Designing a minibinder against dTDP-4-dehydrorhamnose 3,5-epimerase

This site asks a small binder to solve several chemical problems at once. The target is dTDP-4-dehydrorhamnose 3,5-epimerase from Pseudomonadota, an enzyme of the pathway that makes the bacterial sugar dTDP-L-rhamnose. One side of the site is a loop running from M92 through S93, S94 and E95 to Y97, with G98 and Q99 in the strand beyond. The other side is the stretch near the chain's end, where F178, Q179, D180, L181, I182 and K186 lie. Greasy patches at M92, Y97, L181 and I182 are small and scattered. Between them sit acidic E95 and D180, basic K186, and exposed backbone that wants hydrogen-bonding partners.

Target sequence: MTIKVRKSIFTDILVLAPSRHIDDRGFFSESWNSRDMQVAGIQFNWVQENHSFSKSAGTIRGLHYQIPPHAQTKLVRCGRGSFKDIFVDIRMSSETYGQWGSEIISFDEGNQILVPEGFAHGFITLEPNTEIIYKCSDFYDPASEGTISYQDPDLSIDWGLSEKPTLVSPKDQNGLRFQDLISPFK

The binder has 68 residues: an opening loop, then two helices joined by a second loop. At the start, the backbones of M1 and I3 hydrogen-bonded to those of the target's I182 and D180. Helix 1 supplied F18, D21, F26 and R29, and helix 2 supplied R52, N53, N56, Y60 and R63.

Starting binder sequence: MSILDLTDDEFVEVFREFVRDVLEAFRERFAEAIRSGGSPARFAKLGRSLARNMRNLDRYARRWLESR

Backbone model:
């Protein structure tokens, strides 16, 4: 098996570590292998892959979800640099509803995170020139898109901002308050 | 979707569905814990989780009332 499941968070979020084969040239890694994923019990129909590049550290995107039938599971990795991946359990009957967590994902660590449907998702970049690459189990659908405020006082997410964020889009600045959310997820 | 956009009838239906879904999920979790011979610590954790879910439902209802 070329991938190790390191831990789970809120039951269904998985932190993964593909093997890196290191020599004097650098490394080779199967960053995704469908057979190894299947053996690990991870079977999704990946239909889209996204690539973001952030010039500045402190760039925030999120917190995003899509409602059924266009809900998304995401498999997220770092192409360059590092970021803090943020996830919020918005499954209404979950034992951990309304709790958030984070995981640092980096080029150097080579780790990945699987974020299932039912989580609102975002990140903050920790280095300049950070690349984030992720697969999605459903296509982007603007009519299904929802945004929860990254600054929500009830969630009280620790983005690690001792300084103000460098860049946040107008859409992400205007996310819904968590207390007002009618989650479609159970 | 925001609770602020609901009519009275819509809120009542949404709230009823949330209560039903929480109770069903925890009924299933307690039943499974019994079948698997779960420890007292596991049952205590489930009880605390249920209490947390009930508090979430309470906050939901209070937010609706404040929006009226």
């Amino acid at each position: 098996m070329t991938i190790k499941v390191r831990k789970s968070i809120f039951t269904d979020i998985l932190v993964l570590a593909p093997s890196r084969h290191i020599d004097d040239r650098g490394f080779f890694s199967e960053s995704w292998n469908s057979r190894d994923m299947q053996v690990a019990g991870i079977q999704f129909n990946w239909v889209q892959e996204n690539h973001s590049f952030s010039k500045s550290a402190g760039t925030i995107r999120g917190l995003h979800y899509q409602i059924p039938p266009h809900a998304q599971t995401k498999l997220v990795r770092c192409g360059r640099g590092s970021f803090k991946d943020i996830f919020v359990d918005i499954r209404m009957s979950s034992e951990t509803y309304g709790q958030w967590g984070s995981e640092i994902i980096s080029f150097d660590e080579g780790n990945q995170i699987l974020v299932p449907e039912g989580f609102a998702h975002g990140f903050i970049t920790l280095e300049p020139n950070t690349e984030i690459i992720y697969k999605c189990s459903d296509f982007y659908d603007p009519a299904s898109e929802g945004t929860i405020s990254y600054q929500d006082p009830d969630l009280s997410i620790d983005w690690g901002l001792s300084e103000k964020p460098t860049l946040v889009s107008p859409k992400d600045q205007n996310g819904l308050r968590f207390q007002d959310l009618i989650s479609p997820f159970k | 979707m925001s609770i602020l956009d609901l009519t009275d009838d819509e809120f009542v239906e949404v709230f009823r569905e949330f209560v039903r879904d929480v109770l069903e999920a925890f009924r299933e979790r307690f039943a499974e814990a019994i079948r698997s011979g779960g420890s007292p610590a596991r049952f205590a954790k489930l009880g605390r989780s249920l209490a947390r879910n009930m508090r979430n439902l309470d906050r939901y209802a209070r937010r609706w009332l404040e929006s009226r």

Every structure and every effect described here was computed, and no experiment has confirmed any of them.

Mutant 1. The changes were N53R and N56I, both on helix 2. N53 hydrogen-bonded through its side chain to the backbone of the target's S94, and N56 lay against Y97. If both changes were made in this binder, binding to the target was predicted to go down by a wide margin. The model could not place the mutant with confidence, so no new contacts could be read and the cause stayed open. The starting design remained the working design.

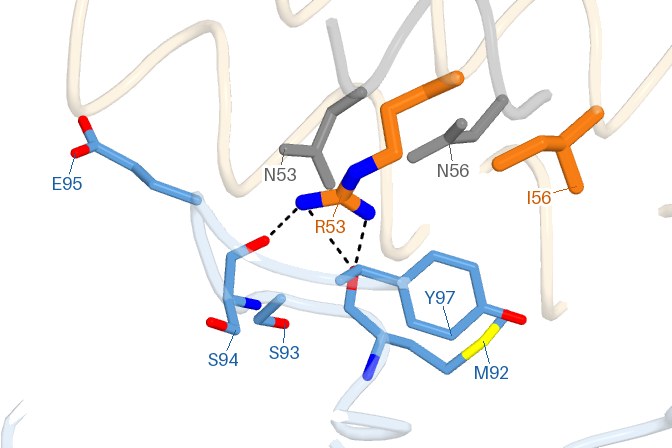
The N53R and N56I changes near M92, S93, S94, E95 and Y97 of the target, with old side chains in gray, new ones in orange and target residues in blue. Each close-up shows one of several predicted models, with close polar atoms joined by dashes; the text goes by what most predictions agree on, which may be fewer bonds.

Mutant 2. N53R appeared again, now with F26H on helix 1 and Y60Q on helix 2. F26 packed against the target's E95, N53 bonded to the S94 backbone, and Y60 rested on L181. Binding of this binder to the target, given the three changes, was predicted to drop steeply. The binding pose was again too uncertain to interpret, and nothing separated the three effects. The working design did not change.

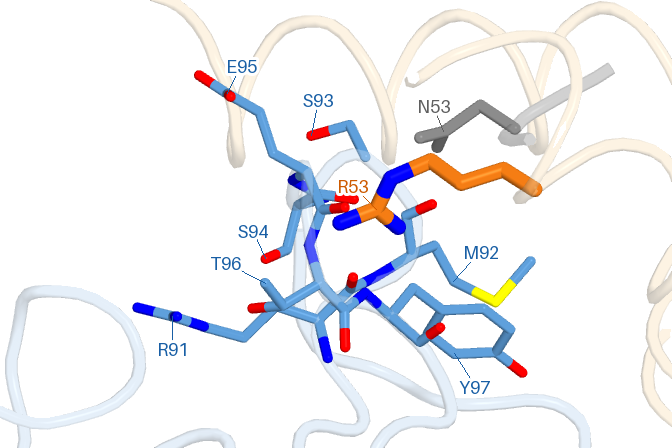
The N53R change laid onto the earlier design's pose, near M92, S94, E95 and Y97 of the target.

Mutant 3. S2T fell in the opening loop, F18T on helix 1 and L46A on helix 2. S2 made only slight contact with the target's L176, D180 and I182, F18 covered M92 and I182, and L46 grazed E95. With these changes present, the binder's hold on the target was predicted to loosen greatly. No trustworthy interface emerged. Threonine is smaller and more polar than phenylalanine, so poorer cover of the greasy patch may have contributed, but the three changes came together. The working design stood.

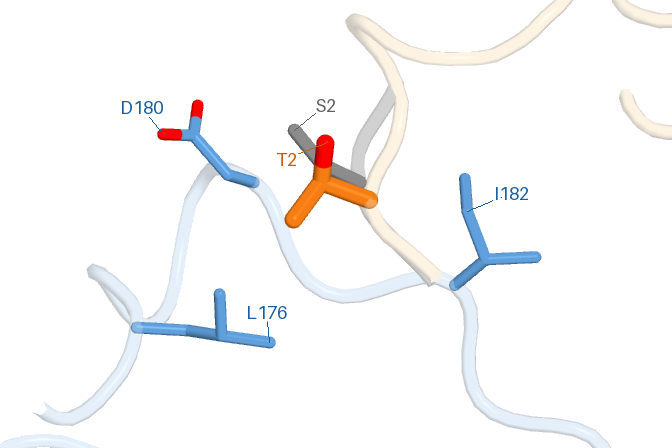
The S2T change near L176, D180 and I182 of the target.

Mutant 4. Position 18 changed again, this time as F18M, alongside R63Y near the end of helix 2. F18 still covered the target's M92 and I182, while R63 lay on Q179 and formed a salt bridge with D180. F18M and R63Y, when placed in the working design, were predicted to shift binding to the target unfavorably, and strongly so. The model gave no dependable placement. Tyrosine lacks the positive charge that had faced D180, which may be part of the reason. Neither change was kept.

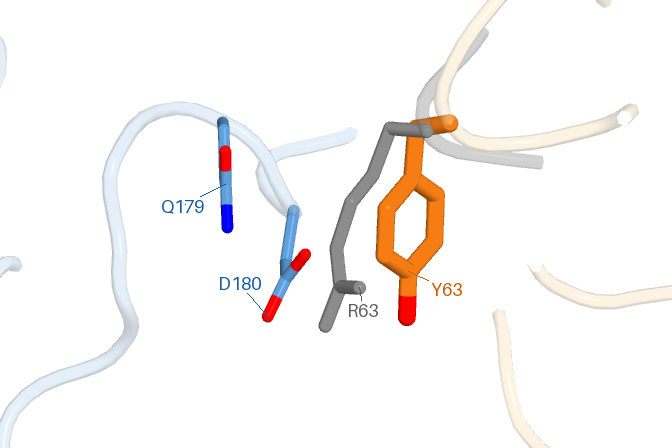
The R63Y change laid onto the earlier design's pose, near Q179 and D180 of the target.

Mutant 5. L6W altered the opening loop and R52T altered helix 2. L6 packed on the target's I182, and R52 used its side chain to hydrogen-bond to the backbone of E95. Once L6W and R52T were in the sequence, affinity was predicted to be far lower. The contacts could not be resolved reliably. Threonine is much shorter than arginine and may not have reached the same backbone, though the bulky tryptophan could equally have been at fault. The working design carried on unaltered.

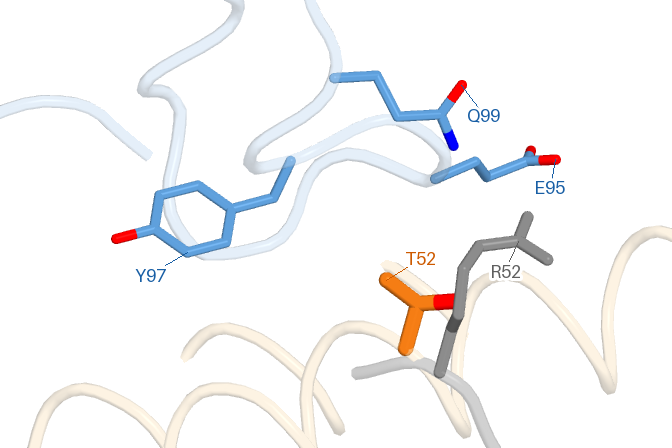
The R52T change laid onto the earlier design's pose, near E95, Y97 and Q99 of the target.

Mutant 6. S2N came with R29T on helix 1. S2 had its slight contact with the target's L176, D180 and I182, whereas R29 hydrogen-bonded to the backbone of S93 and formed a salt bridge with E95. Following S2N and R29T, the binder–target complex was predicted to show severely impaired binding. Once more the pose was too doubtful to read. Removing a positive charge from beside E95 is a plausible cause, but S2N was not tested apart from it. Both changes were dropped.

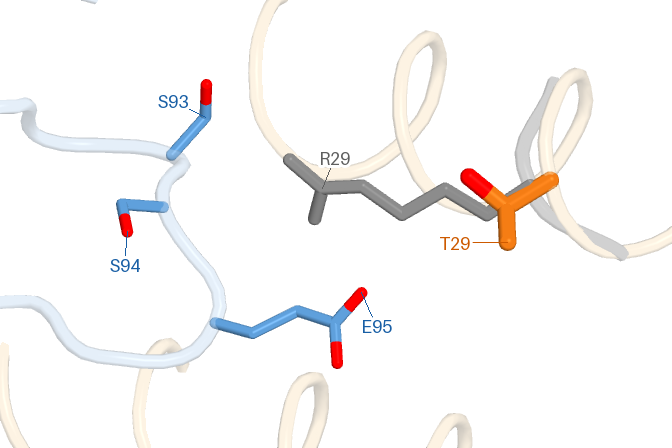
The R29T change laid onto the earlier design's pose, near S93, S94 and E95 of the target.

Mutant 7. F18I on helix 1 was paired with N53R on helix 2. As before, F18 covered the target's M92 and I182, and N53 bonded to the S94 backbone. If these two changes were made in this binder, binding to the target was predicted to go up by a wide margin. I18 kept M92 but gave up I182. R53 hydrogen-bonded to the backbone of M92 and packed on Y97, while N56 lost its contact with Y97 and R29 its salt bridge with E95. Arginine's greater length probably helped it reach these partners, yet the pair cannot be credited separately. I18 and R53 both entered the working design.

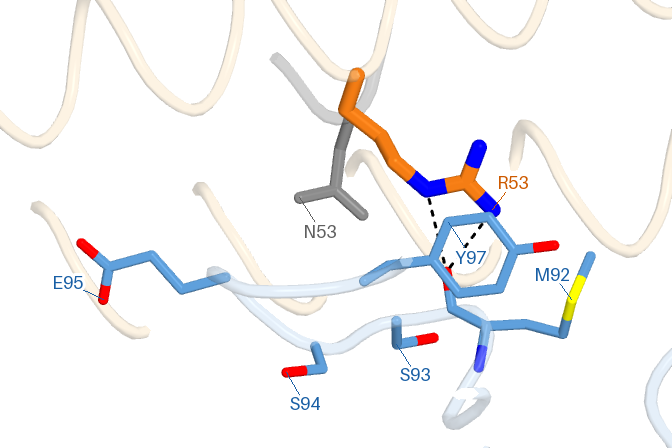
The N53R change near M92, S93, S94, E95 and Y97 of the target.

Mutant 8. M1L and I3V changed the opening loop, and Y60Q returned on helix 2. M1 and I3 made backbone hydrogen bonds with the target's I182 and D180 respectively and also packed there, and Y60 now bonded to the L181 backbone. Binding of this binder to the target, given all three changes, was predicted to rise plainly. L1 and V3 kept their predecessors' contacts, while Q60 reached the backbone of both Q179 and L181. Glutamine's polar side chain suits exposed backbone, which may explain some of the gain. All three changes joined the working design.

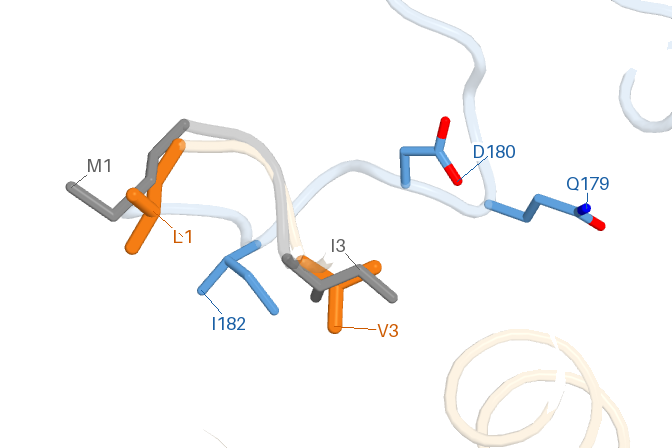
The M1L and I3V changes near Q179, D180 and I182 of the target.

Mutant 9. Helix 1 took all three changes: D21T, R29Q and I34R. D21 formed a salt bridge with the target's K186, R29 bonded to the S93 backbone and packed on S94 and E95, and I34 had no steady contact. With these changes present, the binder's hold on the target was predicted to loosen plainly. T21 scarcely met K186, Q29 kept only its bond to S93, and R53 lost its bond to M92. The loss of two charged side chains near oppositely charged target residues is the likeliest reason. The working design stayed as it was.

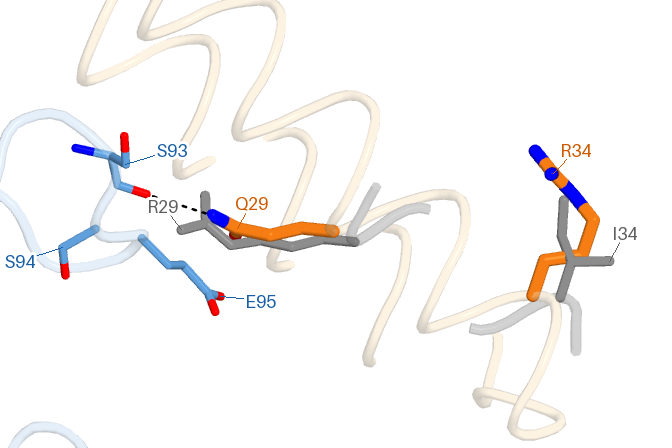
The R29Q and I34R changes near S93, S94 and E95 of the target.

Mutant 10. L4F in the opening loop was joined by I18L on helix 1. L4 packed on the target's D180 and I18 on M92. L4F and I18L, when placed in the working design, were predicted to shift binding to the target unfavorably, by a large amount. Yet F4 still met D180, L18 still met M92, and S2 and R63 even gained contacts. The contacts therefore do not explain the result. Neither change was carried forward.

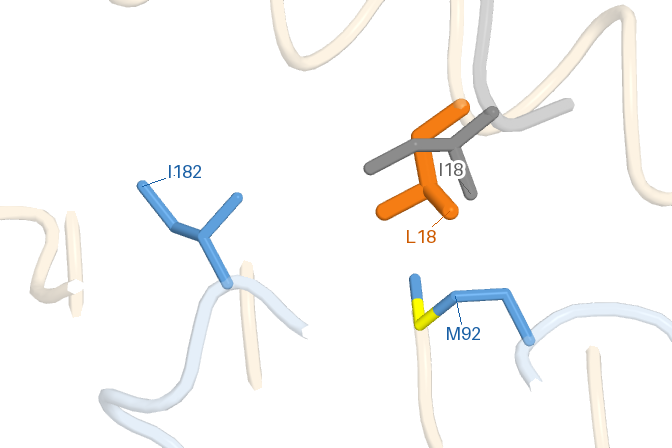
The I18L change near M92 and I182 of the target.

Mutant 11. D9E, E24D and R29Q all fell on helix 1. D9 and E24 had no steady contact with the target, while R29 held the S93 backbone and packed on S94 and E95. Once the three changes were in the sequence, affinity was predicted to be far lower. Q29 was left with only faint contact with S93 and E95. Glutamine has no charge to offer E95, a probable contributor, since D9E and E24D each preserved a negative charge. The working design was retained.

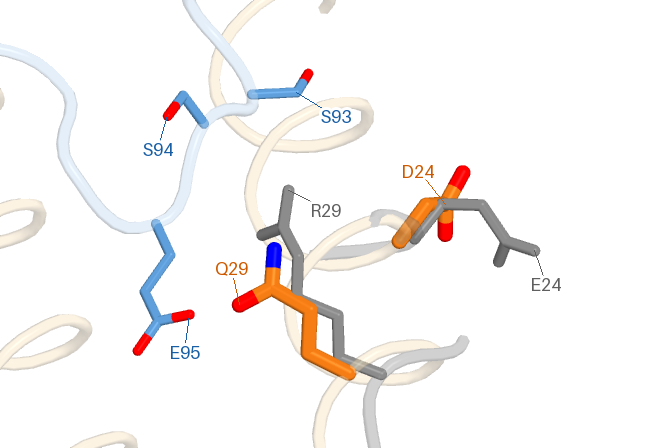
The R29Q and E24D changes near S93, S94 and E95 of the target.

Mutant 12. R29Q came up again, this time with F43H on helix 2. R29 had the same contacts with the target's S93, S94 and E95, and F43 had no steady contact. Following R29Q and F43H, the binder–target complex was predicted to show severely impaired binding. Q29 again only brushed S93 and E95, and H43 still touched nothing steadily. The missing positive charge near E95 is again a reasonable suspect, although swapping F43 for a more polar residue may also have mattered. The working design was unchanged.

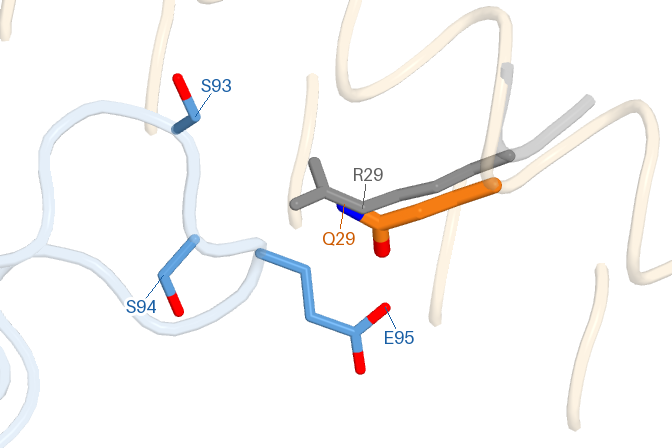
The R29Q change near S93, S94 and E95 of the target.

Mutant 13. G38A lay in the loop between the helices, and N56I on helix 2. G38 had no steady contact, and N56 only skimmed the target's Y97. If both changes were made in this binder, binding to the target was predicted to go up plainly. I56 now packed on Y97, while A38 remained clear of the target. A nonpolar side chain probably suits the aromatic ring better than asparagine did, though G38A may have contributed too. Both A38 and I56 were taken into the working design.

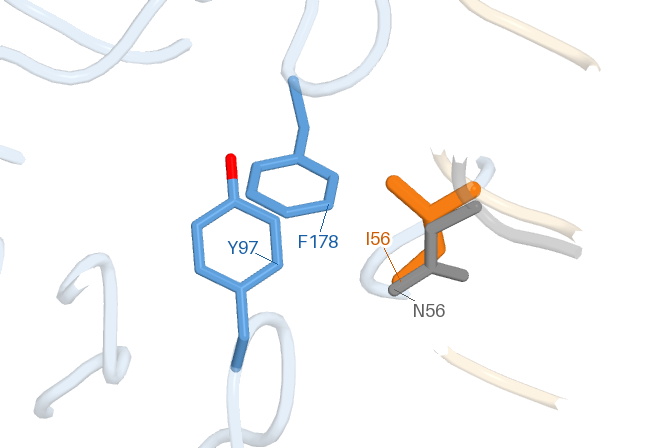
The N56I change near Y97 and F178 of the target.

Mutant 14. L6G in the opening loop was combined with V14A on helix 1. L6 and V14 both packed on the target's I182. Binding of this binder to the target, given L6G and V14A, was predicted to drop steeply. G6 lost steady contact and A14 barely reached I182. The backbone hydrogen bonds of L1 and V3 disappeared as well, although I18 picked up I182. Too little nonpolar bulk around I182 is the likely cause. The working design kept L6 and V14.

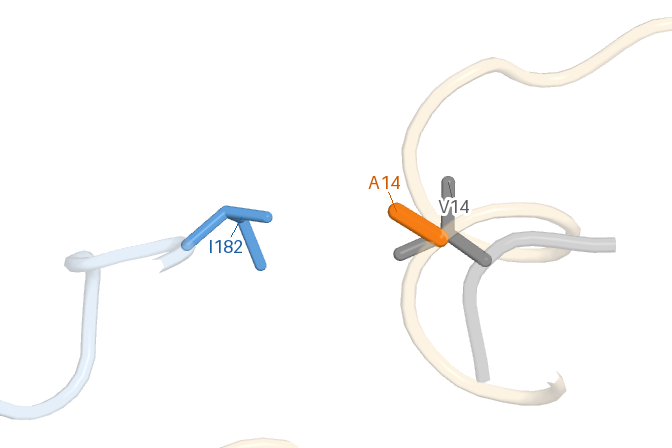
The V14A change near I182 of the target.

Mutant 15. V3I restored the starting residue in the opening loop, and R52K altered helix 2. V3 made its backbone hydrogen bond with the target's D180 and packed on D180 and I182, while R52 bonded to the backbone of Y97 and G98 and packed on Q99. With both changes present, the binder's hold on the target was predicted to stay about the same. I3 repeated V3's contacts, but K52 only brushed Q99. Lysine preserved the positive charge, which may have softened the loss. With no clear gain, the working design kept V3 and R52.

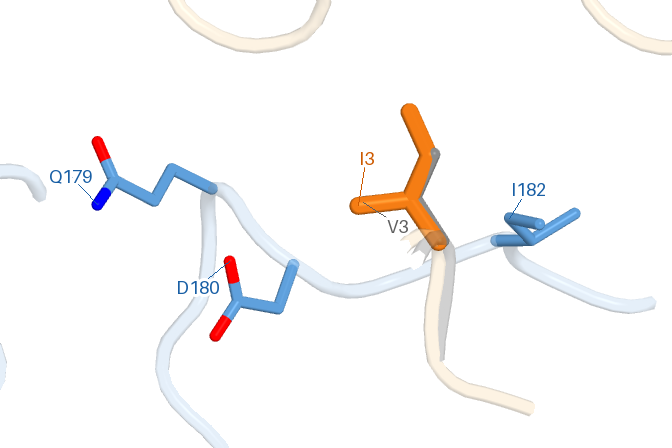
The V3I change near Q179, D180 and I182 of the target.

The best design overall was mutant 13, predicted to bind far better than the starting design. It carries M1L, I3V, F18I, G38A, N53R, N56I and Y60Q.

Final binder sequence: LSVLDLTDDEFVEVFREIVRDVLEAFRERFAEAIRSGASPARFAKLGRSLARRMRILDRQARRWLESR

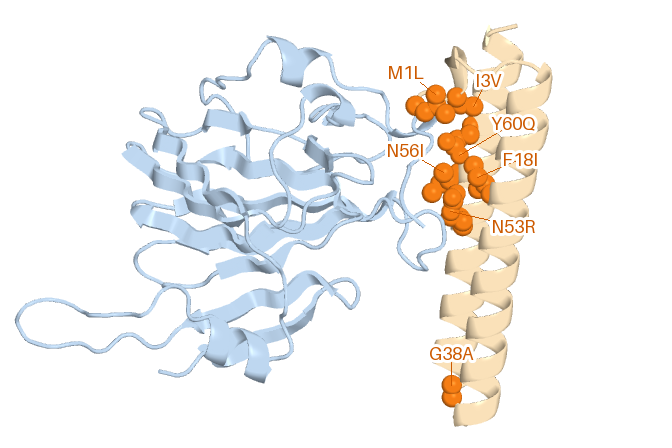
The whole final complex, with the target in pale blue, the binder in pale orange and the side chains that differ from the start shown as orange spheres.

What the predictions favor is a binder that treats the two sides of this site differently. Around the target's I182 and D180, they favor an opening loop whose backbone pairs with the target at positions 1 and 3, backed by nonpolar side chains at L6 and V14. Valine and isoleucine both seem acceptable at position 3. Tryptophan and glycine at position 6 appeared only in mutants that fared far worse, always with a partner change, so leucine is the safer choice.

Along the loop from M92 to Y97, R29 deserves the most protection: every mutant that replaced it was predicted to be worse, though never with that change alone. R53 and I56 suit the M92 backbone and the Y97 ring in the final design, but both changes also appeared in early failures, so their value may depend on the surrounding sequence. Isoleucine is favored at position 18, where threonine, methionine and leucine all came in losing combinations. At position 52, lysine looked tolerable beside V3I, while threonine remains doubtful.

Near the chain's end, polar Q60 suits exposed backbone, R63 suits acidic D180, and D21 suits basic K186. The predictions advise against giving up these matched charges or trimming the nonpolar cover over I182.